Researcher: The site on this hemerythrin-like domain-containing protein from Burkholderiales mixes hydrophobic side chains with acidic and basic ones, so a minibinder must bury nonpolar surface while accommodating both charges.

Target: MSASLFDLLHESHEIQRQLCRRLTAARASTAQREQVFLQLKVELEAHAAAEERFLYVPLLMTDPGLSSSRHALSEHHQIEELCEELSVSDKQGEAWLDTAKRLGEKVRHHLKEEERKFFKVAGRILDVDKKDMLGRRYQKDLVRMRKKYAADYQRVDVSSAGEVVAAPR

Starting binder: QTSKRVAEIMDILKSLVARRSKRFGGGDDDEALEMLEDIIEFAAGPGDPSDSPEIRILLEKELEELKEAKKKKK

Folding the sequences together gives this model.
């Protein structure tokens, strides 16, 4: 028996919550912030891509799901904009940390809204067989998208700081 | 009305496909094709019947145009 679509979505949400907390940890070094931000950006983007394709697009096609889908897609875009702002900002600056806190607050609010509202709307619209199929496709696509986004961001970030720091005890 | 809602849905879907297929560099036509095929499959679902058939027809047109464009790149 496979995990439900919403259980799988929630698993990614917990990863996002953990990474958001680590991103703004008071004693994190610049290198630690960069490593955590890369992980968070990959997870946020991969989750959003898979979720859009296998949850919000199906909902978008229904009268009762259109409003929830439109809102969720708008929030995904806003989160993406904050991620891009952090990507180009000086990680040693106070402005970077302020934006990272805004990102964390936006993500937390978005995840709660999905879990408390949008997933319930989806549960009323999608039958059991469709939820099972979408869950399997979401899971497969999430794994694929994590790899694609990780490869893309590693290529753009050619600094060696992240690679060397990963090894030591 | 229905036509306005369909136009909104189509605009959202086309924008989404374009955004997600372009992020991997080089304009990923295979990604766009796969996304459109999935979206067309979902358009046959139990939603409002008056909207789903029209959306599906428009999406199939987009899919055929992309397939033709892909052929011409070879």
């Amino acid at each position: 028996m496979s995990a439900s679509l919403f259980d799988l979505l929630h698993e990614s949400h917990e990863i996002q919550r953990q990474l958001c907390r680590r991103l703004t940890a008071a004693r994190a070094s610049t290198a630690q912030r960069e490593q955590v931000f890369l992980q968070l950006k990959v997870e946020l983007e991969a989750h959003a891509a898979a979720e859009e394709r296998f949850l919000y697009v199906p909902l978008l096609m229904t009268d009762p799901g259109l409003s929830s889908s439109r809102h969720a897609l708008s929030e995904h875009h806003q989160i993406e904009e904050l991620c891009e702002e952090l990507s180009v900002s000086d990680k040693q600056g106070e402005a970077w940390l302020d934006t990272a806190k805004r990102l964390g607050e936006k993500v937390r609010h978005h995840l709660k809204e999905e879990e408390r509202k949008f997933f319930k709307v989806a549960g009323r619209i999608l039958d059991v067989d469709k939820k099972d199929m979408l869950g399997r496709r979401y899971q497969k696509d999430l794994v694929r998208m994590r790899k694609k986004y990780a490869a893309d961001y590693q290529r753009v970030d050619v600094s060696s700081a992240g690679e060397v720091v990963a090894a030591p005890r | 009305q229905t036509s306005k809602r369909v136009a909104e849905i189509m605009d959202i879907l086309k924008s989404l496909v374009a955004r997600r297929s372009k992020r991997f560099g080089g304009g990923d036509d295979d990604e766009a094709l796969e996304m459109l095929e999935d979206i067309i499959e979902f358009a046959a679902g139990p939603g409002d019947p008056s909207d789903s058939p029209e959306i599906r027809i428009l999406l199939e047109k987009e899919l055929e145009e992309l397939k033709e464009a892909k052929k011409k790149k070879k």

Modeller: The structures and the direction of each binding change are computational predictions, unconfirmed by measurement.

Researcher: What does G47->N/E64->A do to the binder?

Modeller: It is predicted to be tolerated. Loop residue G47 only grazes target M61 and T62, and N47 makes no lasting contact. Position 64, in helix 3, stays off the interface. The baseline stands.

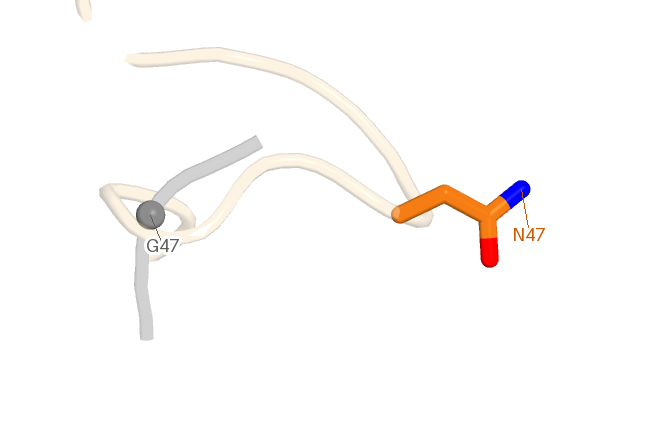
G47->N, with the old binder overlaid on the new pose and no target residue near enough to draw; close-ups show old side chains gray, new ones orange and target residues blue. Throughout, dashed lines are the polar contacts of just the one model drawn; the description keeps to bonds found in a majority of the models.

Researcher: And F24->V/I39->M/G45->E?

Modeller: This variant is predicted to stabilize the complex and becomes the baseline. Loop residue V24 gives up target Y149 but keeps M145 and K148, adding a backbone hydrogen bond to the latter. In helix 2, M39 covers target V57 and M61 as isoleucine does, and E45 reaches target K130. No change can be credited alone.

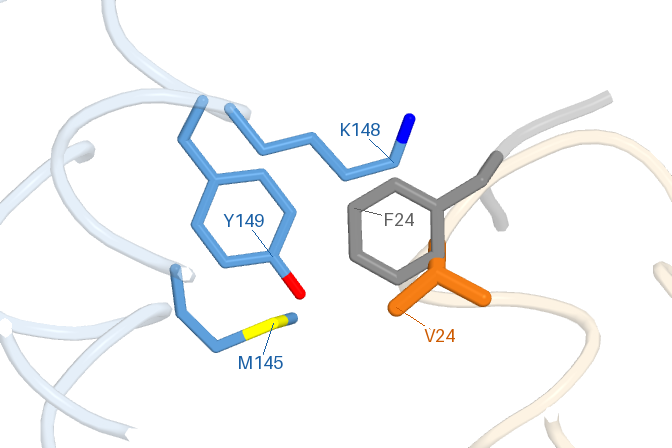
F24->V beside target M145, K148 and Y149.

Researcher: What about L16->W/R23->Q in helix 1?

Modeller: The pair is predicted to be tolerated, and is not kept. W16 trades target L73 for R53 and V57, and hydrogen-bonds to E52. Q23 loses arginine's contacts, including a salt bridge to target E52, and hydrogen-bonds to E80. Binder R20 picks up that bridge, perhaps compensating.

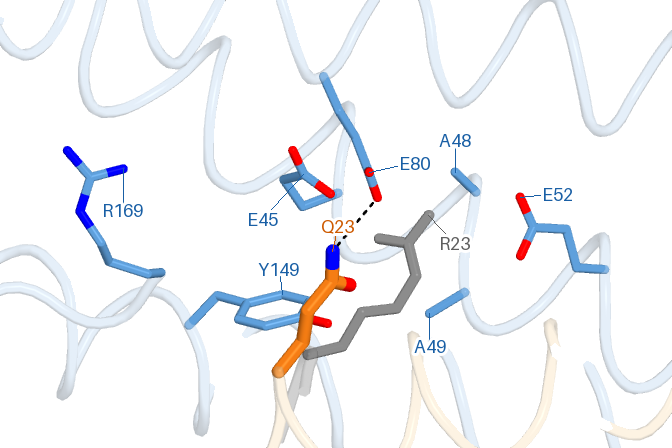
R23->Q among target E45, A48, A49, E52, E80 and Y149.

Researcher: How does R19->Y/E45->A fare?

Modeller: It is predicted to be advantageous and becomes the baseline. In helix 1, R19's bridges to target E52 and E80 give way to a tyrosine that lies against H77 and hydrogen-bonds to E80. A45 loses target K130. Binder R20 now bridges to target E52 and leaves like-charged R53, so the gain may involve its repositioning.

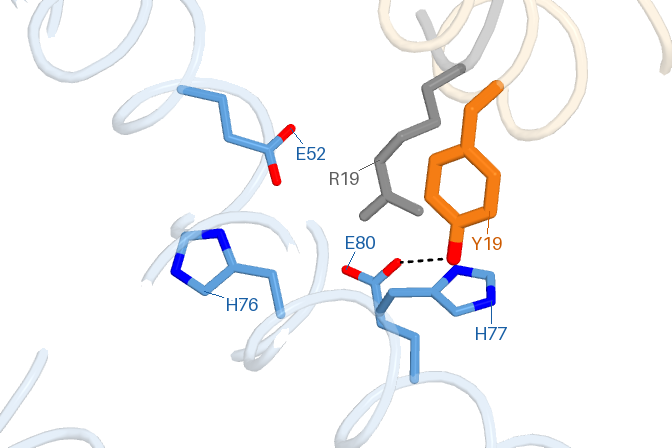
R19->Y near target E52, H76, H77 and E80.

Researcher: Take M35->E/K74->R.

Modeller: Those changes are predicted to be damaging. M35, in helix 2, rests against target R53, whereas glutamate hardly reaches it despite the opposite charge. Position 74 stays off the interface, so lost packing is the likelier cause.

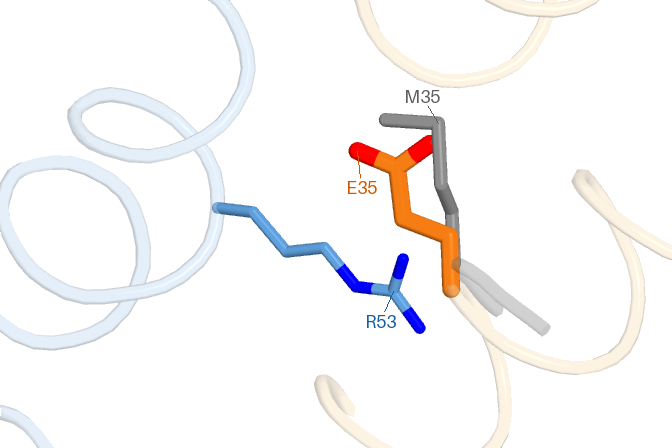
M35->E beside target R53.

Researcher: And I9->A/E31->D/E41->R?

Modeller: The trio is predicted to destabilize the complex. A9, in helix 1, largely loses isoleucine's hold on target L60 and L66. In helix 2, D31 keeps the bridge to target R144 but not R53, while R41 replaces a bridge to target R137 with like charges side by side. Any could contribute.

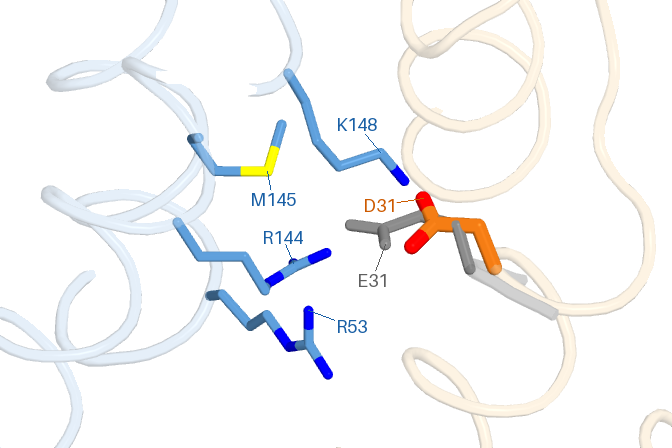
E31->D near target R53, R144, M145 and K148.

Researcher: What follows from R5->K/E8->Y/A43->P?

Modeller: This is predicted to be severely damaging. In helix 1, K5 preserves the bridge to target D63, but Y8 exchanges the R70 bridge for contact with L66. P43 gives up target M61 for a backbone hydrogen bond to K130. Proline may also distort helix 2.

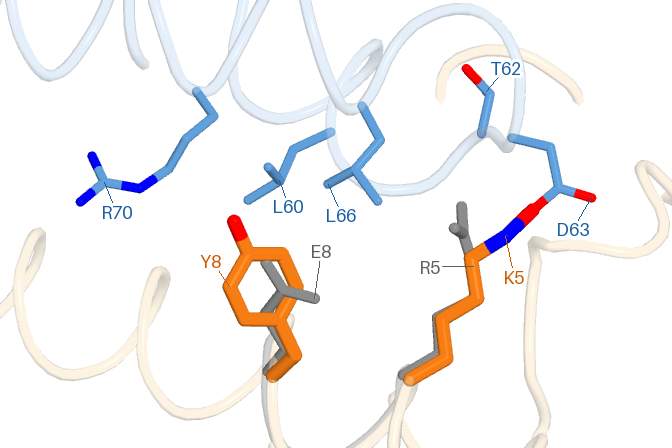
R5->K/E8->Y near target L60, T62, D63, L66 and R70.

Researcher: Consider R20->W/R23->H/D48->E.

Modeller: The variant is predicted to destabilize the complex. Binder R20 bridges to target E52 and E80, and R23 to target E45, E80 and E84. Neither ring replaces these bridges: W20 leans on target E52 and R53, and H23 just brushes K148. Loop residue 48 also loses its bridge to target K130. Lost charge pairing plausibly explains the result.

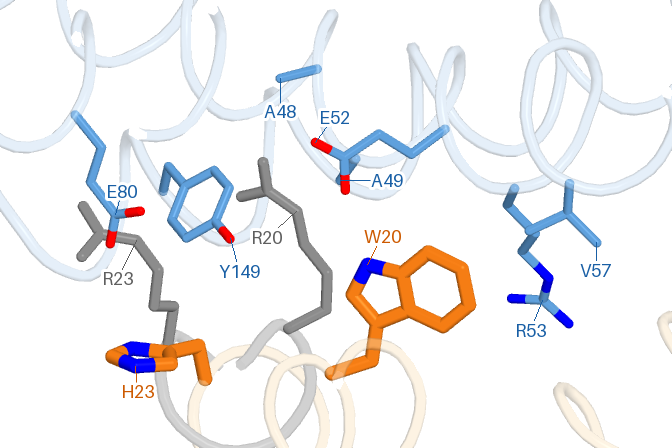
R20->W/R23->H among target A48, A49, E52, R53, E80 and Y149.

Researcher: What about R20->K/P49->E?

Modeller: It is predicted to be damaging. Lysine keeps target E52 but loses E80, A48 and A49, suggesting that arginine's broad guanidinium matters beyond charge. However, the binder loop also loses proline's contact with target T62 and I125.

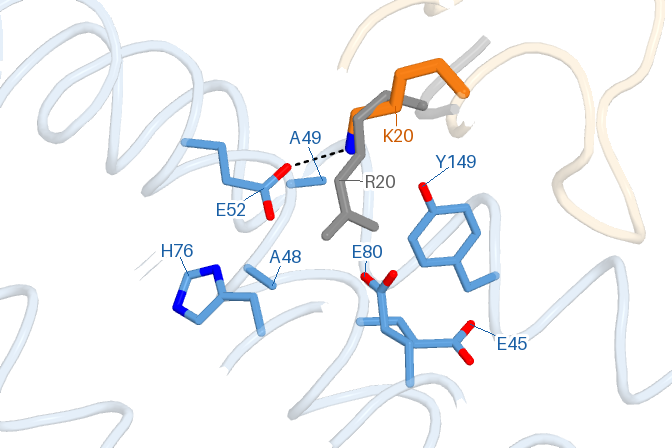
R20->K with target E45, A48, A49, E52, H76, E80 and Y149.

Researcher: And Y19->D/R23->I?

Modeller: Together they are predicted to destabilize the complex sharply. D19 loses the ring against target H77 and sets a negative charge beside E80. I23 touches target Y149 but abandons arginine's bridges. Both seem poorly matched to this acidic patch.

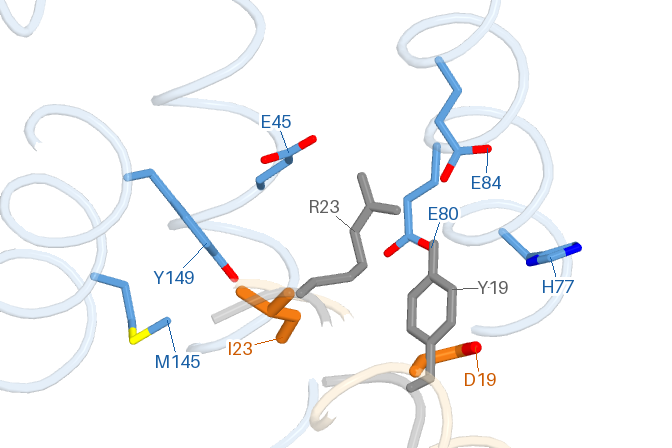
Y19->D/R23->I near target E45, H77, E80, E84 and Y149.

Researcher: How about E31->D/E41->A?

Modeller: That combination is predicted to be tolerated, leaving the baseline in place. D31 bridges to target R144 and K148 instead of R53 and R144. A41 drops the target R137 bridge, which appears dispensable. This points toward I9->A or E41->R as the earlier trio's problem.

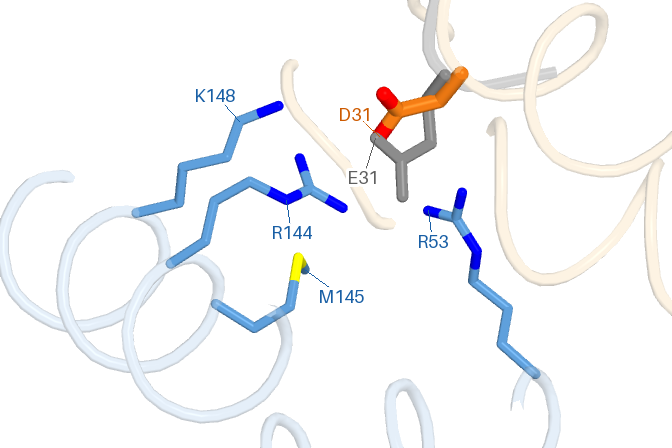
E31->D with target R53, R144, M145 and K148.

Researcher: What does L13->W/R20->H do?

Modeller: It is predicted to be highly damaging. L13, in helix 1, nestles against target V57 and L60, while tryptophan finds no stable contact, perhaps being too bulky. H20 hydrogen-bonds to target E52 but lacks arginine's bridges.

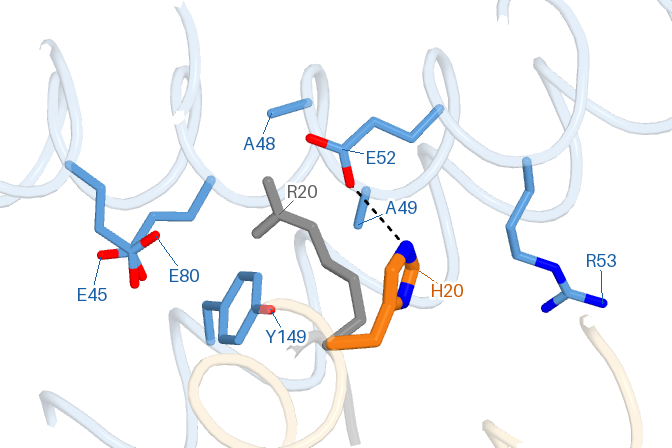
R20->H among target E45, A48, A49, E52, R53 and E80.

Researcher: And L13->I/R23->K/L59->E?

Modeller: These are predicted to destabilize the complex greatly, and the binder cannot be placed reliably. Conservative changes alter L13's fit against target V57 and L60 and R23's reach into the acidic patch. L59, in helix 3, only skims target M61, so glutamate might instead disturb the fold. The contacts cannot settle the cause.

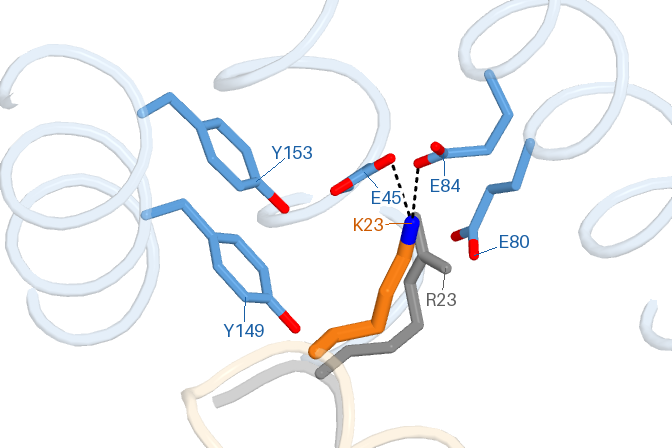
R23->K near target E45, E80, E84, Y149 and Y153.

Researcher: Take R20->D/F42->V.

Modeller: The pair is predicted to be damaging. D20 bridges to target R53 but faces like-charged E52. In helix 2, V42 retains target F54, P58 and L134 and gains a backbone hydrogen bond to K130, yet loses phenylalanine's reach to V57 and M61. Repulsion and reduced burial may both count.

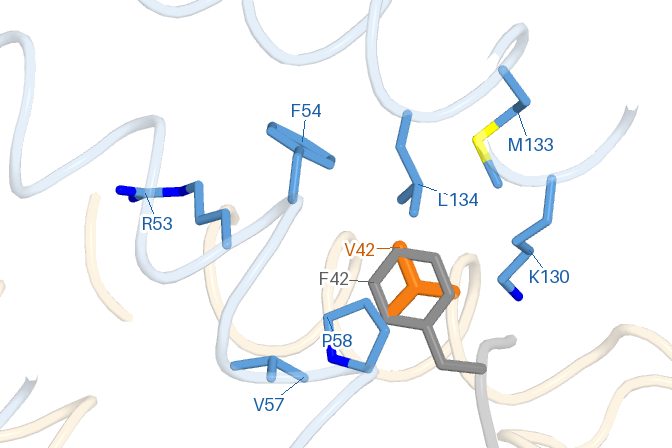
F42->V with target F54, V57, P58, K130 and L134.

Researcher: What about E8->D/E34->D?

Modeller: Shortening both acids is predicted to be tolerated, and the baseline stays. D8 still bridges to target R70. D34, in helix 2, swaps its bridge to target R53 for a backbone hydrogen bond. Length seems to matter little here.

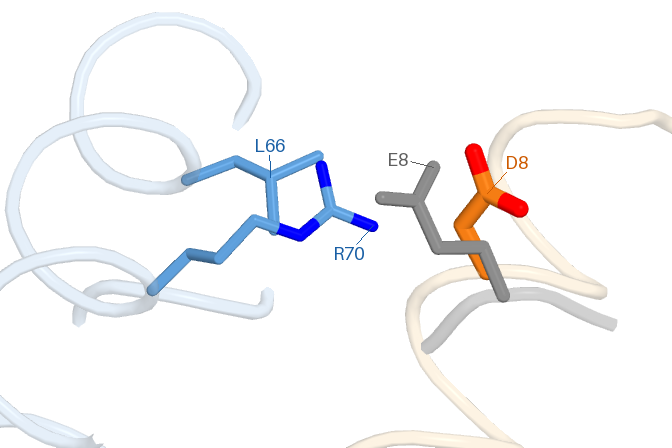
E8->D beside target L66 and R70.

Researcher: And G25->P/P46->V?

Modeller: This is predicted to be advantageous and becomes the baseline. Where glycine scarcely meets target D152, loop residue P25 fits against K148, Y149 and D152, with a backbone hydrogen bond to K148. At the end of helix 2, V46 reaches target P58, L126 and K130, where proline has no lasting contact. Either patch of added packing could explain the gain.

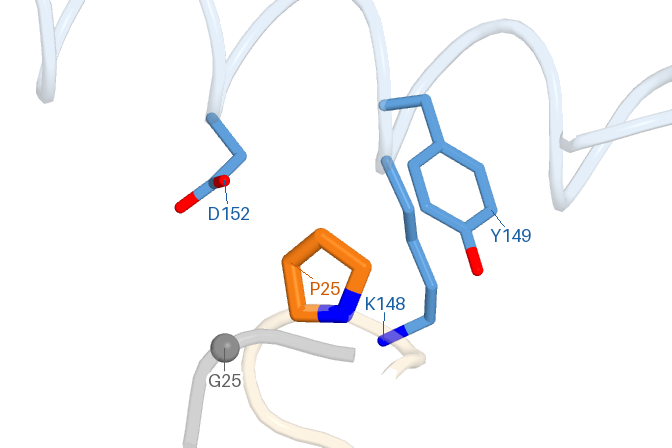
G25->P beside target K148, Y149 and D152.

Researcher: How does V6->I/Y19->R/G47->N fare?

Modeller: It is predicted to destabilize the complex strongly. R19 loses tyrosine's contacts with target H77 and E80 without recovering its original bridges, and binder R20 and R23 lose bridges to target E80 and E84, respectively. I6, in helix 1, and N47 make no lasting contact. Since N47 is tolerated in an earlier variant, position 19 is the leading suspect, though not isolated.

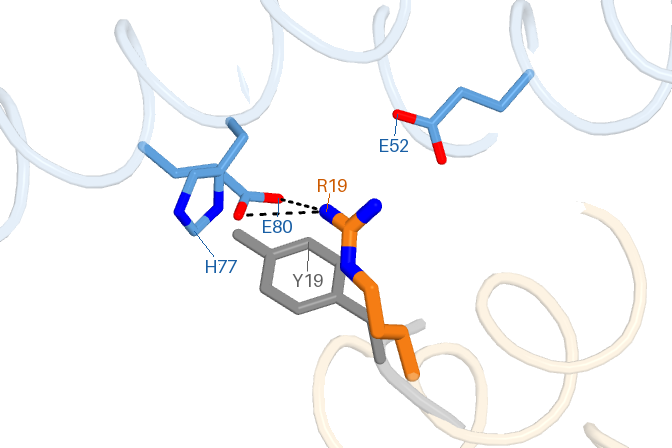
Y19->R near target E52, H77 and E80.

Researcher: Which design comes out best overall?

Modeller: The one carrying R19->Y/F24->V/G25->P/I39->M/G45->A/P46->V, which is predicted to bind far better than the start, with a confidently modelled interface.

Final binder: QTSKRVAEIMDILKSLVAYRSKRVPGGDDDEALEMLEDMIEFAAAVGDPSDSPEIRILLEKELEELKEAKKKKK

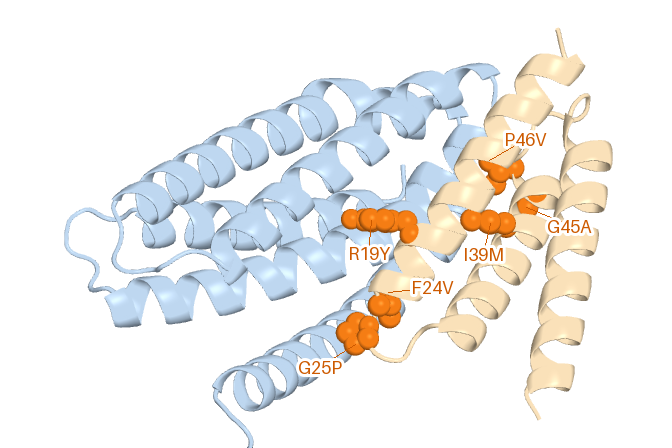
The final complex, target pale blue and binder pale orange, with side chains that differ from the start as orange spheres.

Researcher: What does this target want from a binder?

Modeller: The predictions favor a hydrophobic core, with binder I9, L13, M39 and F42 covering the surface around target F54, V57, L60 and M61, and M35 against target R53. At the acidic patch, they favor arginines at binder 20 and 23 beside a tyrosine at 19 that meets target H77 and E80. Compact nonpolar residues suit the edges, with binder V24 and P25 near target K148 and V46 near target P58 and L126. Acids at binder 8, 31 and 34 face target arginines and can be short.

Because every variant combines changes, the warnings are inferences: avoid shrinking the core residues, replacing L13 or R20, putting proline at 43, or placing like charges against target E52, E80 or R137.